# Nanobody designs against a bacterial maltose O-acetyltransferase

Maltose O-acetyltransferase target: MALGGITIEDNVQIGPNVTLLTANHDIKQMNILNTKPIHIKQGAWIGARAIILPGITIGEHAIVGAGSVVTKSVANFDVVAGNPAKVIKRNGESHG

Starting nanobody, numbered sequentially like the target: QVQLVESGGGLVQAGGSLRLSCGASGTTIKFYPMGWYRQASGKQRELVASISINGRTLYADSVKGRFTISRDNAKNTVYLQMNSLKPEDTAVYYCKAVRPEGDDIYVYWGQGTQVTVSS

In silico complex, binder last:
Amino acid sequence: MALGGITIEDNVQIGPNVTLLTANHDIKQMNILNTKPIHIKQGAWIGARAIILPGITIGEHAIVGAGSVVTKSVANFDVVAGNPAKVIKRNGESHG
Amino acid sequence: QVQLVESGGGLVQAGGSLRLSCGASGTTIKFYPMGWYRQASGKQRELVASISINGRTLYADSVKGRFTISRDNAKNTVYLQMNSLKPEDTAVYYCKAVRPEGDDIYVYWGQGTQVTVSS
Repeated sequence: MALGGITIEDNVQIGPNVTLLTANHDIKQMNILNTKPIHIKQGAWIGARAIILPGITIGEHAIVGAGSVVTKSVANFDVVAGNPAKVIKRNGESHG
Repeated sequence: QVQLVESGGGLVQAGGSLRLSCGASGTTIKFYPMGWYRQASGKQRELVASISINGRTLYADSVKGRFTISRDNAKNTVYLQMNSLKPEDTAVYYCKAVRPEGDDIYVYWGQGTQVTVSS
């Protein structure tokens, strides 16, 4: 559901079964639906089955690994993976 | 094993130019996202430029118009042409490669090359 809006810029690649969430419930006030936009910037690559939470910006040329749950915005050209997604910093390390 | 080796750094006067090279071995980089980062003493490593698999480029605002990233697939090399250099460009410059392989993602870094810009 894209209640808060979804912006996807040019040359973004999105794998199958990616979930973009723009709505959340406020845990302090469960009767309130919070909407926050998602912005996927130019050239980003979103792996299959990834889940992007409300209010997340995926930076230009950023790469989100398949099956990741993205809980924080991703900087330009960062590579993130996992649940919750973390930046991959180590040389030669695989991330399935 | 994939290895990235940066070269071309050195001491240069403000206003001058340098070209950094990042040579790759153990793989062909034609279809991999590549980028340059820099780290000034006491600061966090920051993105300078990247080039996507489709050849699209991205630059940090501080270097737009002065730096150009490019690749030469025949030489398996990525370049950073740095013009109109300023003292604030002084840093160790690192090359980064990203190799997606199915559901795996591999991130490689070079060892870095020092660039020092004197006033």

All structures and binding effects described here are computed, and none has been tested by experiment.

## Design 1: leucine 58 to serine

Changing leucine 58 to serine in CDR2 is predicted to weaken binding greatly. In the parent, which here is the starting nanobody, Leu58 lies against the target's Glu60, His61 and Asn76. With serine, the model finds no reliable binding arrangement. This particular parent may depend on the surface that leucine covers, although there is no trustworthy new structure to confirm it. The starting nanobody remains the parent.

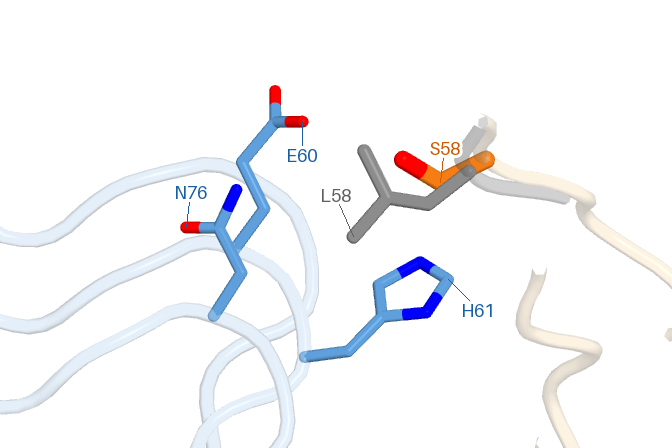
Leucine 58 to serine, laid onto the parent's pose near target Glu60, His61 and Asn76, with the old side chain gray, the new one orange and target residues blue. Dashes in these pictures mark polar contacts in a single prediction; a bond that most other predictions lack is treated as absent in the text.

## Design 2: arginine 56 to serine

Substituting arginine 56 to serine, also in CDR2, gives a better predicted binder. Arg56 only rests against target Asn11. Ser56 keeps that contact and adds hydrogen bonds to target Gln42 and His61. Nearby, the backbone of binder Thr57 now bonds to Gln42, while binder Pro33 and Ile53 reach target Trp45.

There is a cost in CDR3, where Asp104 and Tyr106 leave target Ser94 and Val107 loses its backbone pairing with target Gly92. A short polar side chain probably lets CDR2 settle closer to the target, outweighing those losses. This design becomes the parent.

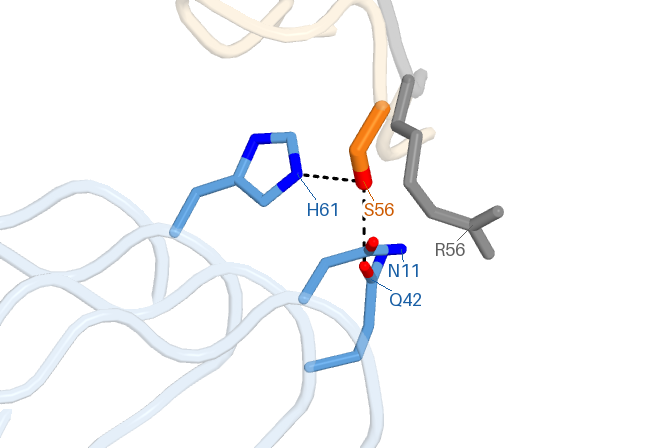
Arginine 56 to serine, with target Asn11, Gln42 and His61.

## Design 3: asparagine 54 to leucine and tyrosine 106 to arginine

Asparagine 54 to leucine in CDR2, combined with tyrosine 106 to arginine in CDR3, is far less likely to bind, by the model. In the parent, Asn54 only grazes target Asn11, and Tyr106 rests on target Asn91. The variant cannot be placed on the target with confidence. These modest contacts do not explain so large a loss, and the design cannot separate the two substitutions. Neither is kept.

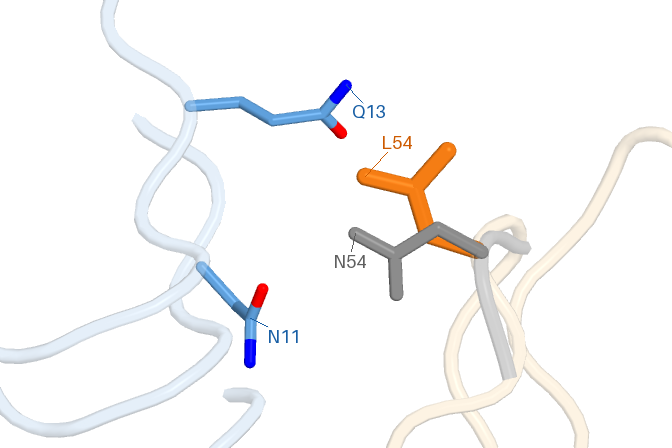
Asparagine 54 to leucine, laid onto the parent's pose near target Asn11 and Gln13.

## Design 4: glycine 35 to methionine and serine 56 to leucine

Pairing glycine 35 to methionine in CDR1 with serine 56 to leucine in CDR2 underperforms severely in silico. No dependable complex emerges. Leucine lacks the hydroxyl with which Ser56 can bond to target Gln42 and His61. Gly35 sits at the edge of target Phe77, which several binder side chains already surround, so methionine may crowd that space. Either substitution could be responsible, and the parent is unchanged.

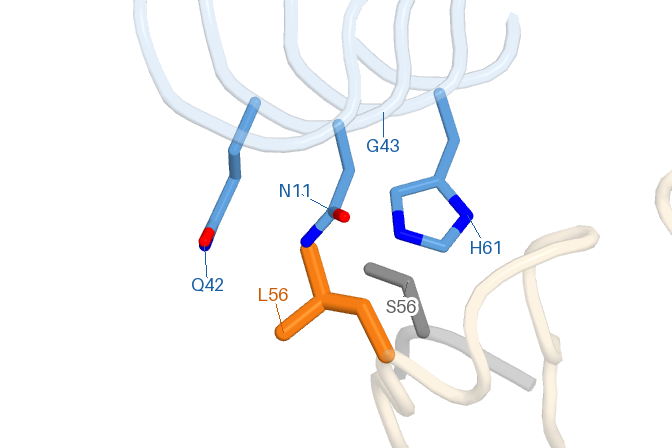
Serine 56 to leucine, with target Asn11, Gln42, Gly43 and His61.

## Design 5: leucine 58 to methionine

Leucine 58 to methionine is predicted to diminish binding sharply. Leu58 still meets target Glu60, His61 and Asn76 in this parent, but the methionine variant has no credible bound pose. Both residues are hydrophobic and similar in size, so hydrophobicity alone is evidently not enough here. The longer, unbranched chain may fit this polar patch poorly. Leucine stays.

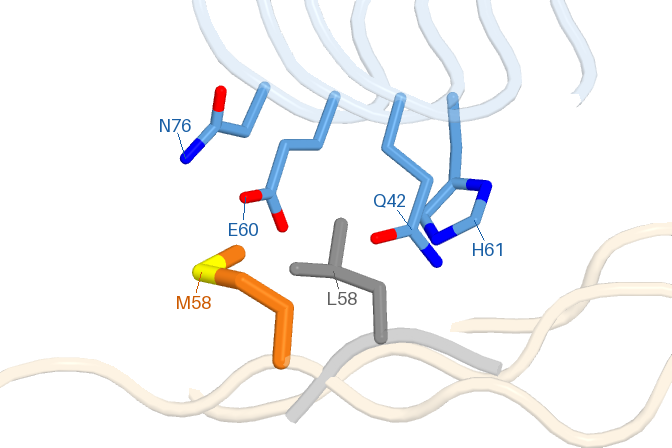
Leucine 58 to methionine, with target Gln42, Glu60, His61 and Asn76.

## Design 6: valine 107 to tryptophan

With valine 107 to tryptophan in CDR3, the nanobody is a much poorer predicted binder. Val107 nestles against target Val79 and Ile88 while its backbone hydrogen bonds to target Asn91. The variant yields no convincing complex. A large indole ring probably cannot occupy valine's place without displacing that backbone, and the substitution is dropped.

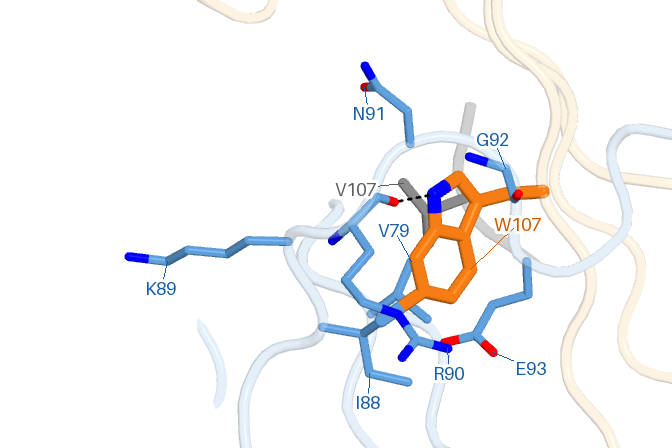
Valine 107 to tryptophan, with target Val79 and the stretch from Ile88 to Glu93.

## Design 7: asparagine 54 to arginine

Asparagine 54 to arginine is predicted to strengthen binding. Where Asn54 only brushes target Asn11, Arg54 extends to lie against target Gln13. A long side chain with a charged tip plausibly suits this polar margin of the site. No new hydrogen bond or salt bridge appears, however, so the added contact may be only part of the explanation. Arg54 joins Ser56 in the new parent.

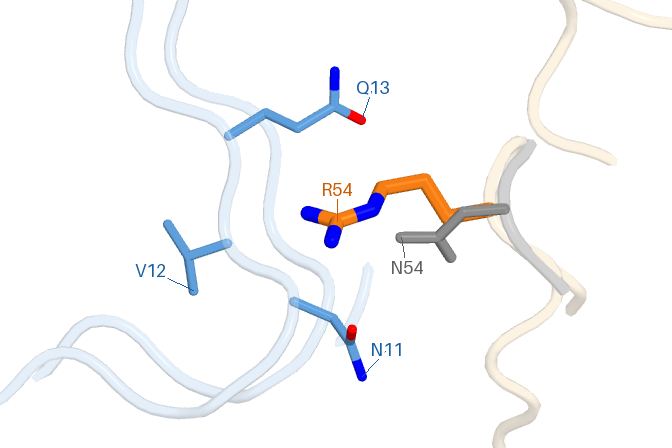
Asparagine 54 to arginine, with target Asn11, Val12 and Gln13.

## Design 8: aspartate 103 to glutamine

Aspartate 103 to glutamine in CDR3 leaves predicted binding about the same. Asp103 forms a salt bridge with target Arg49, whereas the neutral Gln103 only skims target Ala66. Binder Arg54 also loses touch with target Gln13. The salt bridge seems to contribute little, perhaps because water competes well for these charges. The parent is retained.

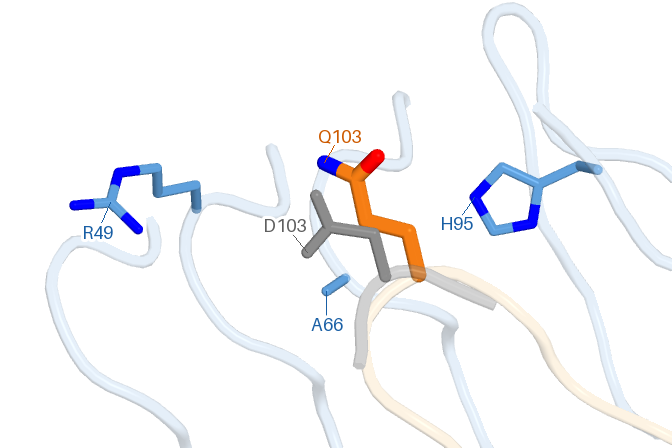
Aspartate 103 to glutamine, with target Arg49, Ala66 and His95.

## Design 9: aspartate 104 to serine

The neighboring CDR3 substitution, aspartate 104 to serine, performs on a par with the parent in silico. Neither residue makes lasting contact with the target, which fits the lack of effect from removing the charge. Asp104 is kept.

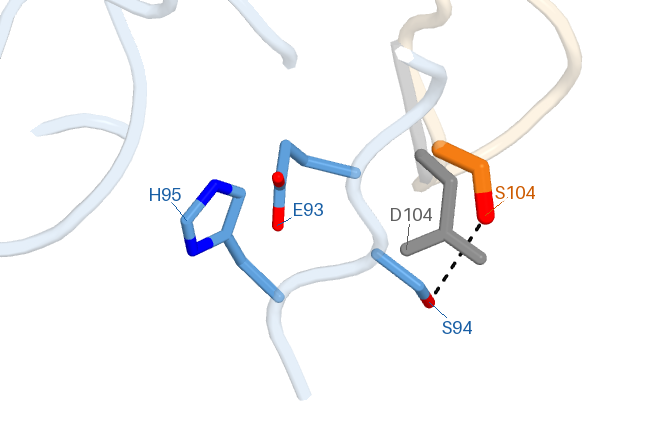
Aspartate 104 to serine, with target Glu93, Ser94 and His95.

## Design 10: tyrosine 106 to arginine

On its own, tyrosine 106 to arginine is about as likely to bind as the parent, by the model. Tyr106 now makes only glancing contact with target Gly92, and Arg106 is similarly loose beside target Ser94. This tolerance casts suspicion on Leu54 in design 3, though the parents differ and leucine is not tested alone. The substitution is not carried forward.

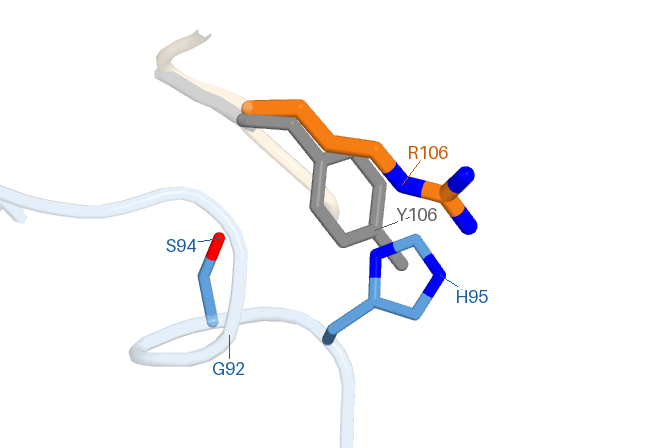
Tyrosine 106 to arginine, with target Gly92, Ser94 and His95.

## Design 11: tyrosine 108 to leucine

Tyrosine 108 to leucine, at the end of CDR3, makes no appreciable difference to predicted binding. Tyr108 lightly touches target Asn91, and Leu108 does likewise with Asn91 and Gly92, so the aromatic ring appears dispensable. The salt bridge from binder Asp103 to target Arg49 also disappears, again without evident cost. The parent stands.

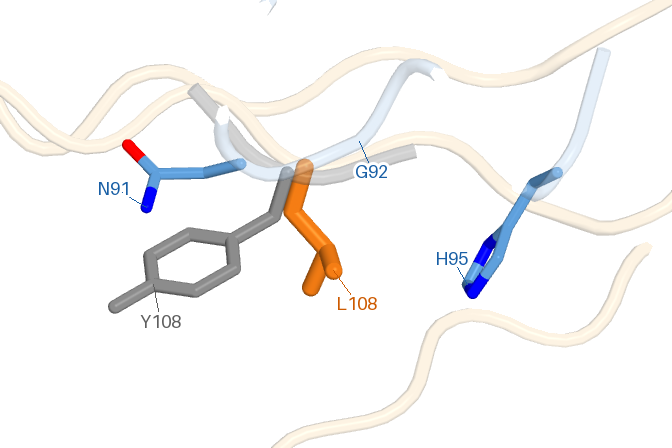
Tyrosine 108 to leucine, with target Asn91, Gly92 and His95.

## Design 12: proline 100 to isoleucine

Proline 100 to isoleucine in CDR3 produces a comparable predicted binder. Pro100 sits against target Trp45. Ile100 keeps that contact and also reaches target Ile63, while binder Asp103 gains contact with target Ala66. Both side chains seem suited to this hydrophobic surface, but the extra packing brings no clear benefit. Proline remains.

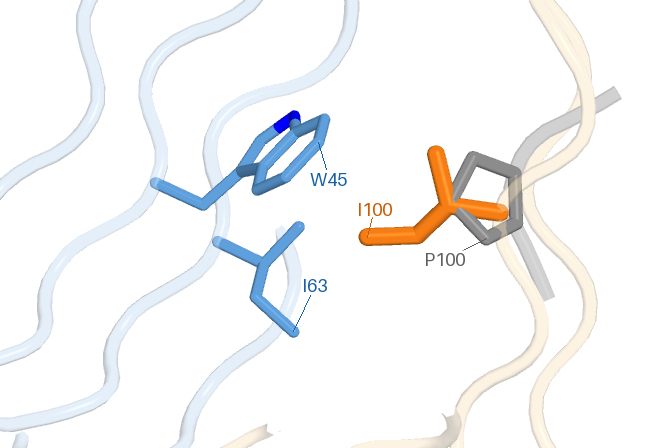
Proline 100 to isoleucine, with target Trp45 and Ile63.

## Design 13: arginine 54 to lysine

Predicted binding holds steady with arginine 54 to lysine. Lys54 lies against target Gln13 just as Arg54 does. This suggests that a long, positively charged side chain is sufficient and that arginine's guanidinium group has no special role. The parent keeps arginine.

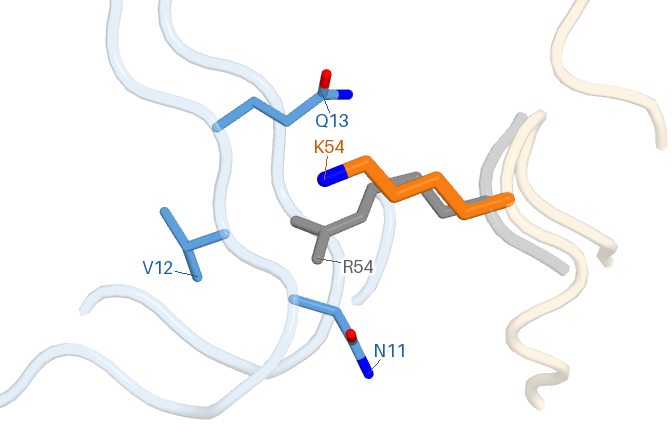
Arginine 54 to lysine, with target Asn11, Val12 and Gln13.

## Design 14: proline 33 to tryptophan

Proline 33 to tryptophan in CDR1 roughly matches the parent in silico. Pro33 touches target Trp45, Ile63 and Phe77. Trp33 retains these, adds target His61 and hydrogen bonds to the backbone of target Gly43. Binder Pro100 also reaches Ile63.

Against that, binder Arg54 parts from target Gln13, and binder Val107 from target Ile88. Position 33 has room for a large ring, but the gains and losses may cancel. Tryptophan is not adopted.

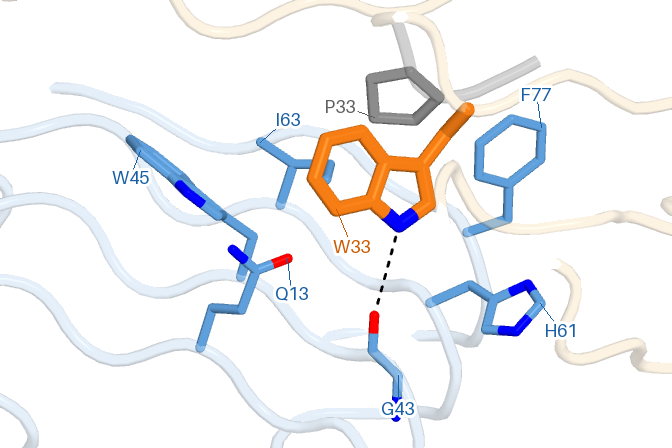
Proline 33 to tryptophan, with target Gly43, Trp45, His61, Ile63 and Phe77.

## Design 15: proline 33 to methionine and leucine 58 to serine

Together, proline 33 to methionine and leucine 58 to serine are predicted to boost binding. Met33 keeps proline's contacts with target Ile63 and Phe77 and trades Trp45 for His61. Ser58 gives up leucine's contacts with target His61 and Asn76, but stays against Glu60 and now hydrogen bonds to it.

Binder Ser50 gains packing against target His61, and binder Pro100 against target Ile63. Binder Val107 shifts from target Ile88 to Arg90 and loses its backbone-to-backbone bond with Asn91, while binder Arg54 leaves target Gln13.

The same Ser58 is strongly unfavorable in design 1, so its effect appears to depend on context. Met33 may supply the cover over His61 that leucine provided, but Ser56 and Arg54 are also new since that design. Neither substitution can take the credit alone, and both enter the parent.

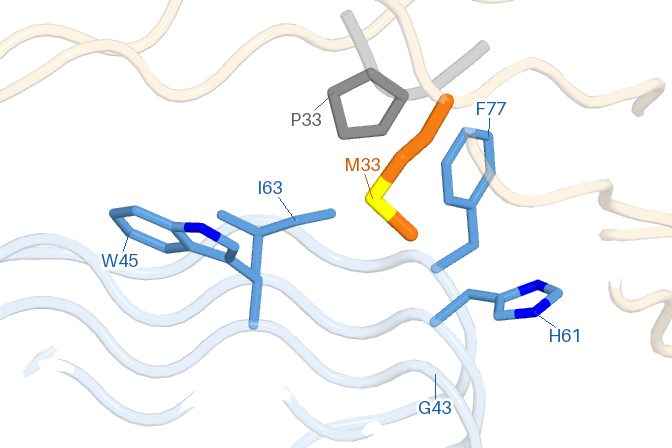
Proline 33 to methionine, with target Trp45, His61, Ile63 and Phe77.

## Design 16: valine 107 to threonine

Valine 107 to threonine is predicted to weaken binding drastically. In this parent, Val107 presses against target Val79 and Arg90, and its backbone still bonds to the side chain of target Asn91. The threonine variant has no reliable pose. Threonine has nearly valine's shape but carries a hydroxyl in place of a methyl group. Taken with the tryptophan result, this suggests that the position needs to be both compact and nonpolar. Valine stays.

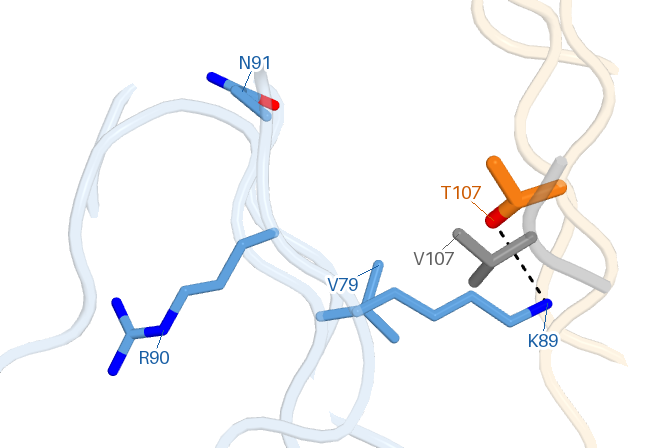
Valine 107 to threonine, with target Val79, Lys89, Arg90 and Asn91.

## Design 17: glycine 35 to leucine and serine 50 to threonine

Glycine 35 to leucine in CDR1, together with serine 50 to threonine in CDR2, makes binding much less likely, by the model. Gly35 borders target Phe77, while Ser50 hydrogen bonds to target His61 and touches both His61 and Phe77. No well-defined complex is found for the variant.

Both substitutions add bulk beside Phe77, so crowding is a plausible cause. Design 4 also enlarges position 35 and suffers a large predicted loss, but neither design isolates that change. The parent is unchanged.

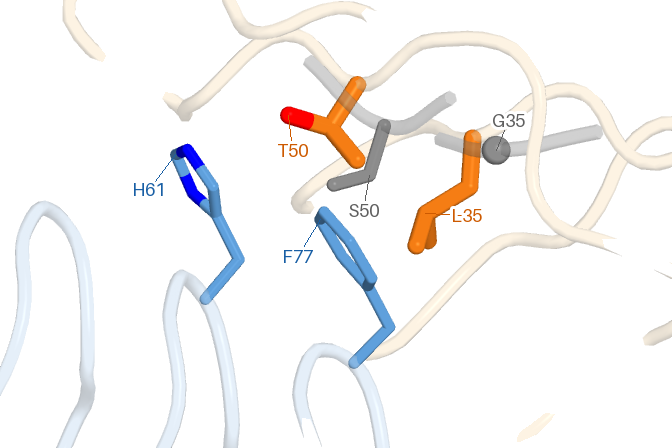
Serine 50 to threonine and glycine 35 to leucine, with target His61 and Phe77.

## Design 18: aspartate 103 to leucine

Aspartate 103 to leucine has little effect on predicted binding. The salt bridge to target Arg49 gives way to a faint contact with target Ala66, much as it does with glutamine. Acidic, neutral polar and hydrophobic residues all appear acceptable here. Asp103 is retained.

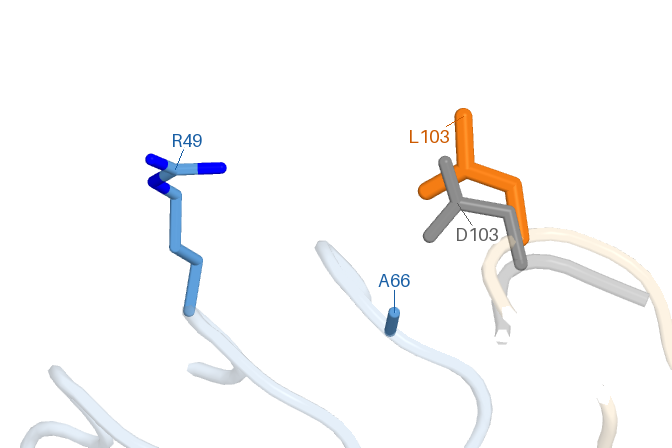
Aspartate 103 to leucine, with target Arg49 and Ala66.

## The final design

Design 15 is the best overall. It is a far better predicted binder than the starting nanobody, and its interface is modeled with confidence. It carries proline 33 to methionine, asparagine 54 to arginine, arginine 56 to serine and leucine 58 to serine.

Final sequence: QVQLVESGGGLVQAGGSLRLSCGASGTTIKFYMMGWYRQASGKQRELVASISIRGSTSYADSVKGRFTISRDNAKNTVYLQMNSLKPEDTAVYYCKAVRPEGDDIYVYWGQGTQVTVSS

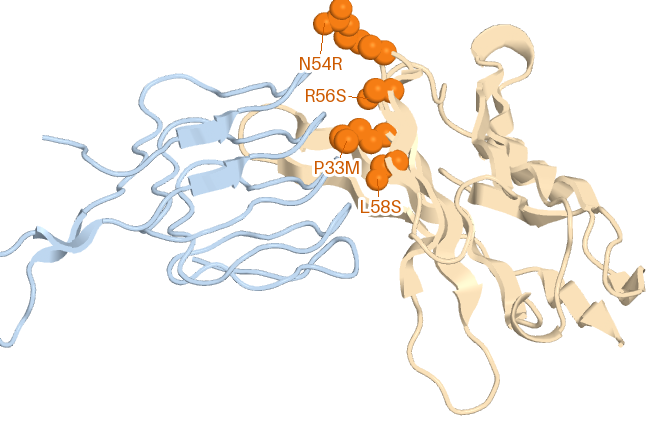
The final complex, with the target pale blue, the nanobody pale orange and the side chains that differ from the start as orange spheres.

## What the predictions favor for this target

The modeled interface lies on target loops and centers on Phe77, with Ile63, Val79 and Trp45 extending the hydrophobic surface. Binder Met33, Tyr37, Leu47, Ser50, Lys96 and Val98 surround Phe77, and Tyr37 and Lys96 also bond to its backbone. Binder Pro100 covers Trp45 and Ile63, Ile105 covers Gly65 and Val79, and Trp109 bonds to the backbone of target Lys89. Many of these positions are never varied, so their importance is inferred from structure alone.

The predictions favor a compact, nonpolar side chain at binder position 107, against target Val79. Bulk and polarity are both best avoided there. Keeping Gly35 and Ser50 small is also prudent, although that evidence comes only from paired substitutions. Positions 33 and 100 can accommodate larger hydrophobic residues, but more contact does not by itself improve predicted binding.

Along target Gln42, Glu60 and His61, the predictions favor small hydrogen-bonding residues in CDR2, namely serine at 50, 56 and 58. Ser58 is supported only in the company of Met33, Arg54 and Ser56. Earlier parents tolerate neither serine nor methionine in place of Leu58. At position 54, arginine is preferred to asparagine and lysine does about as well, although the contact with target Gln13 does not persist in the final design.

Binder positions 103, 104, 106 and 108 tolerate the single substitutions tried without gaining from them, and even the salt bridge to target Arg49 appears optional. The predictions favor preserving the close fit around target Phe77 and Val79 while refining the polar contacts of CDR2.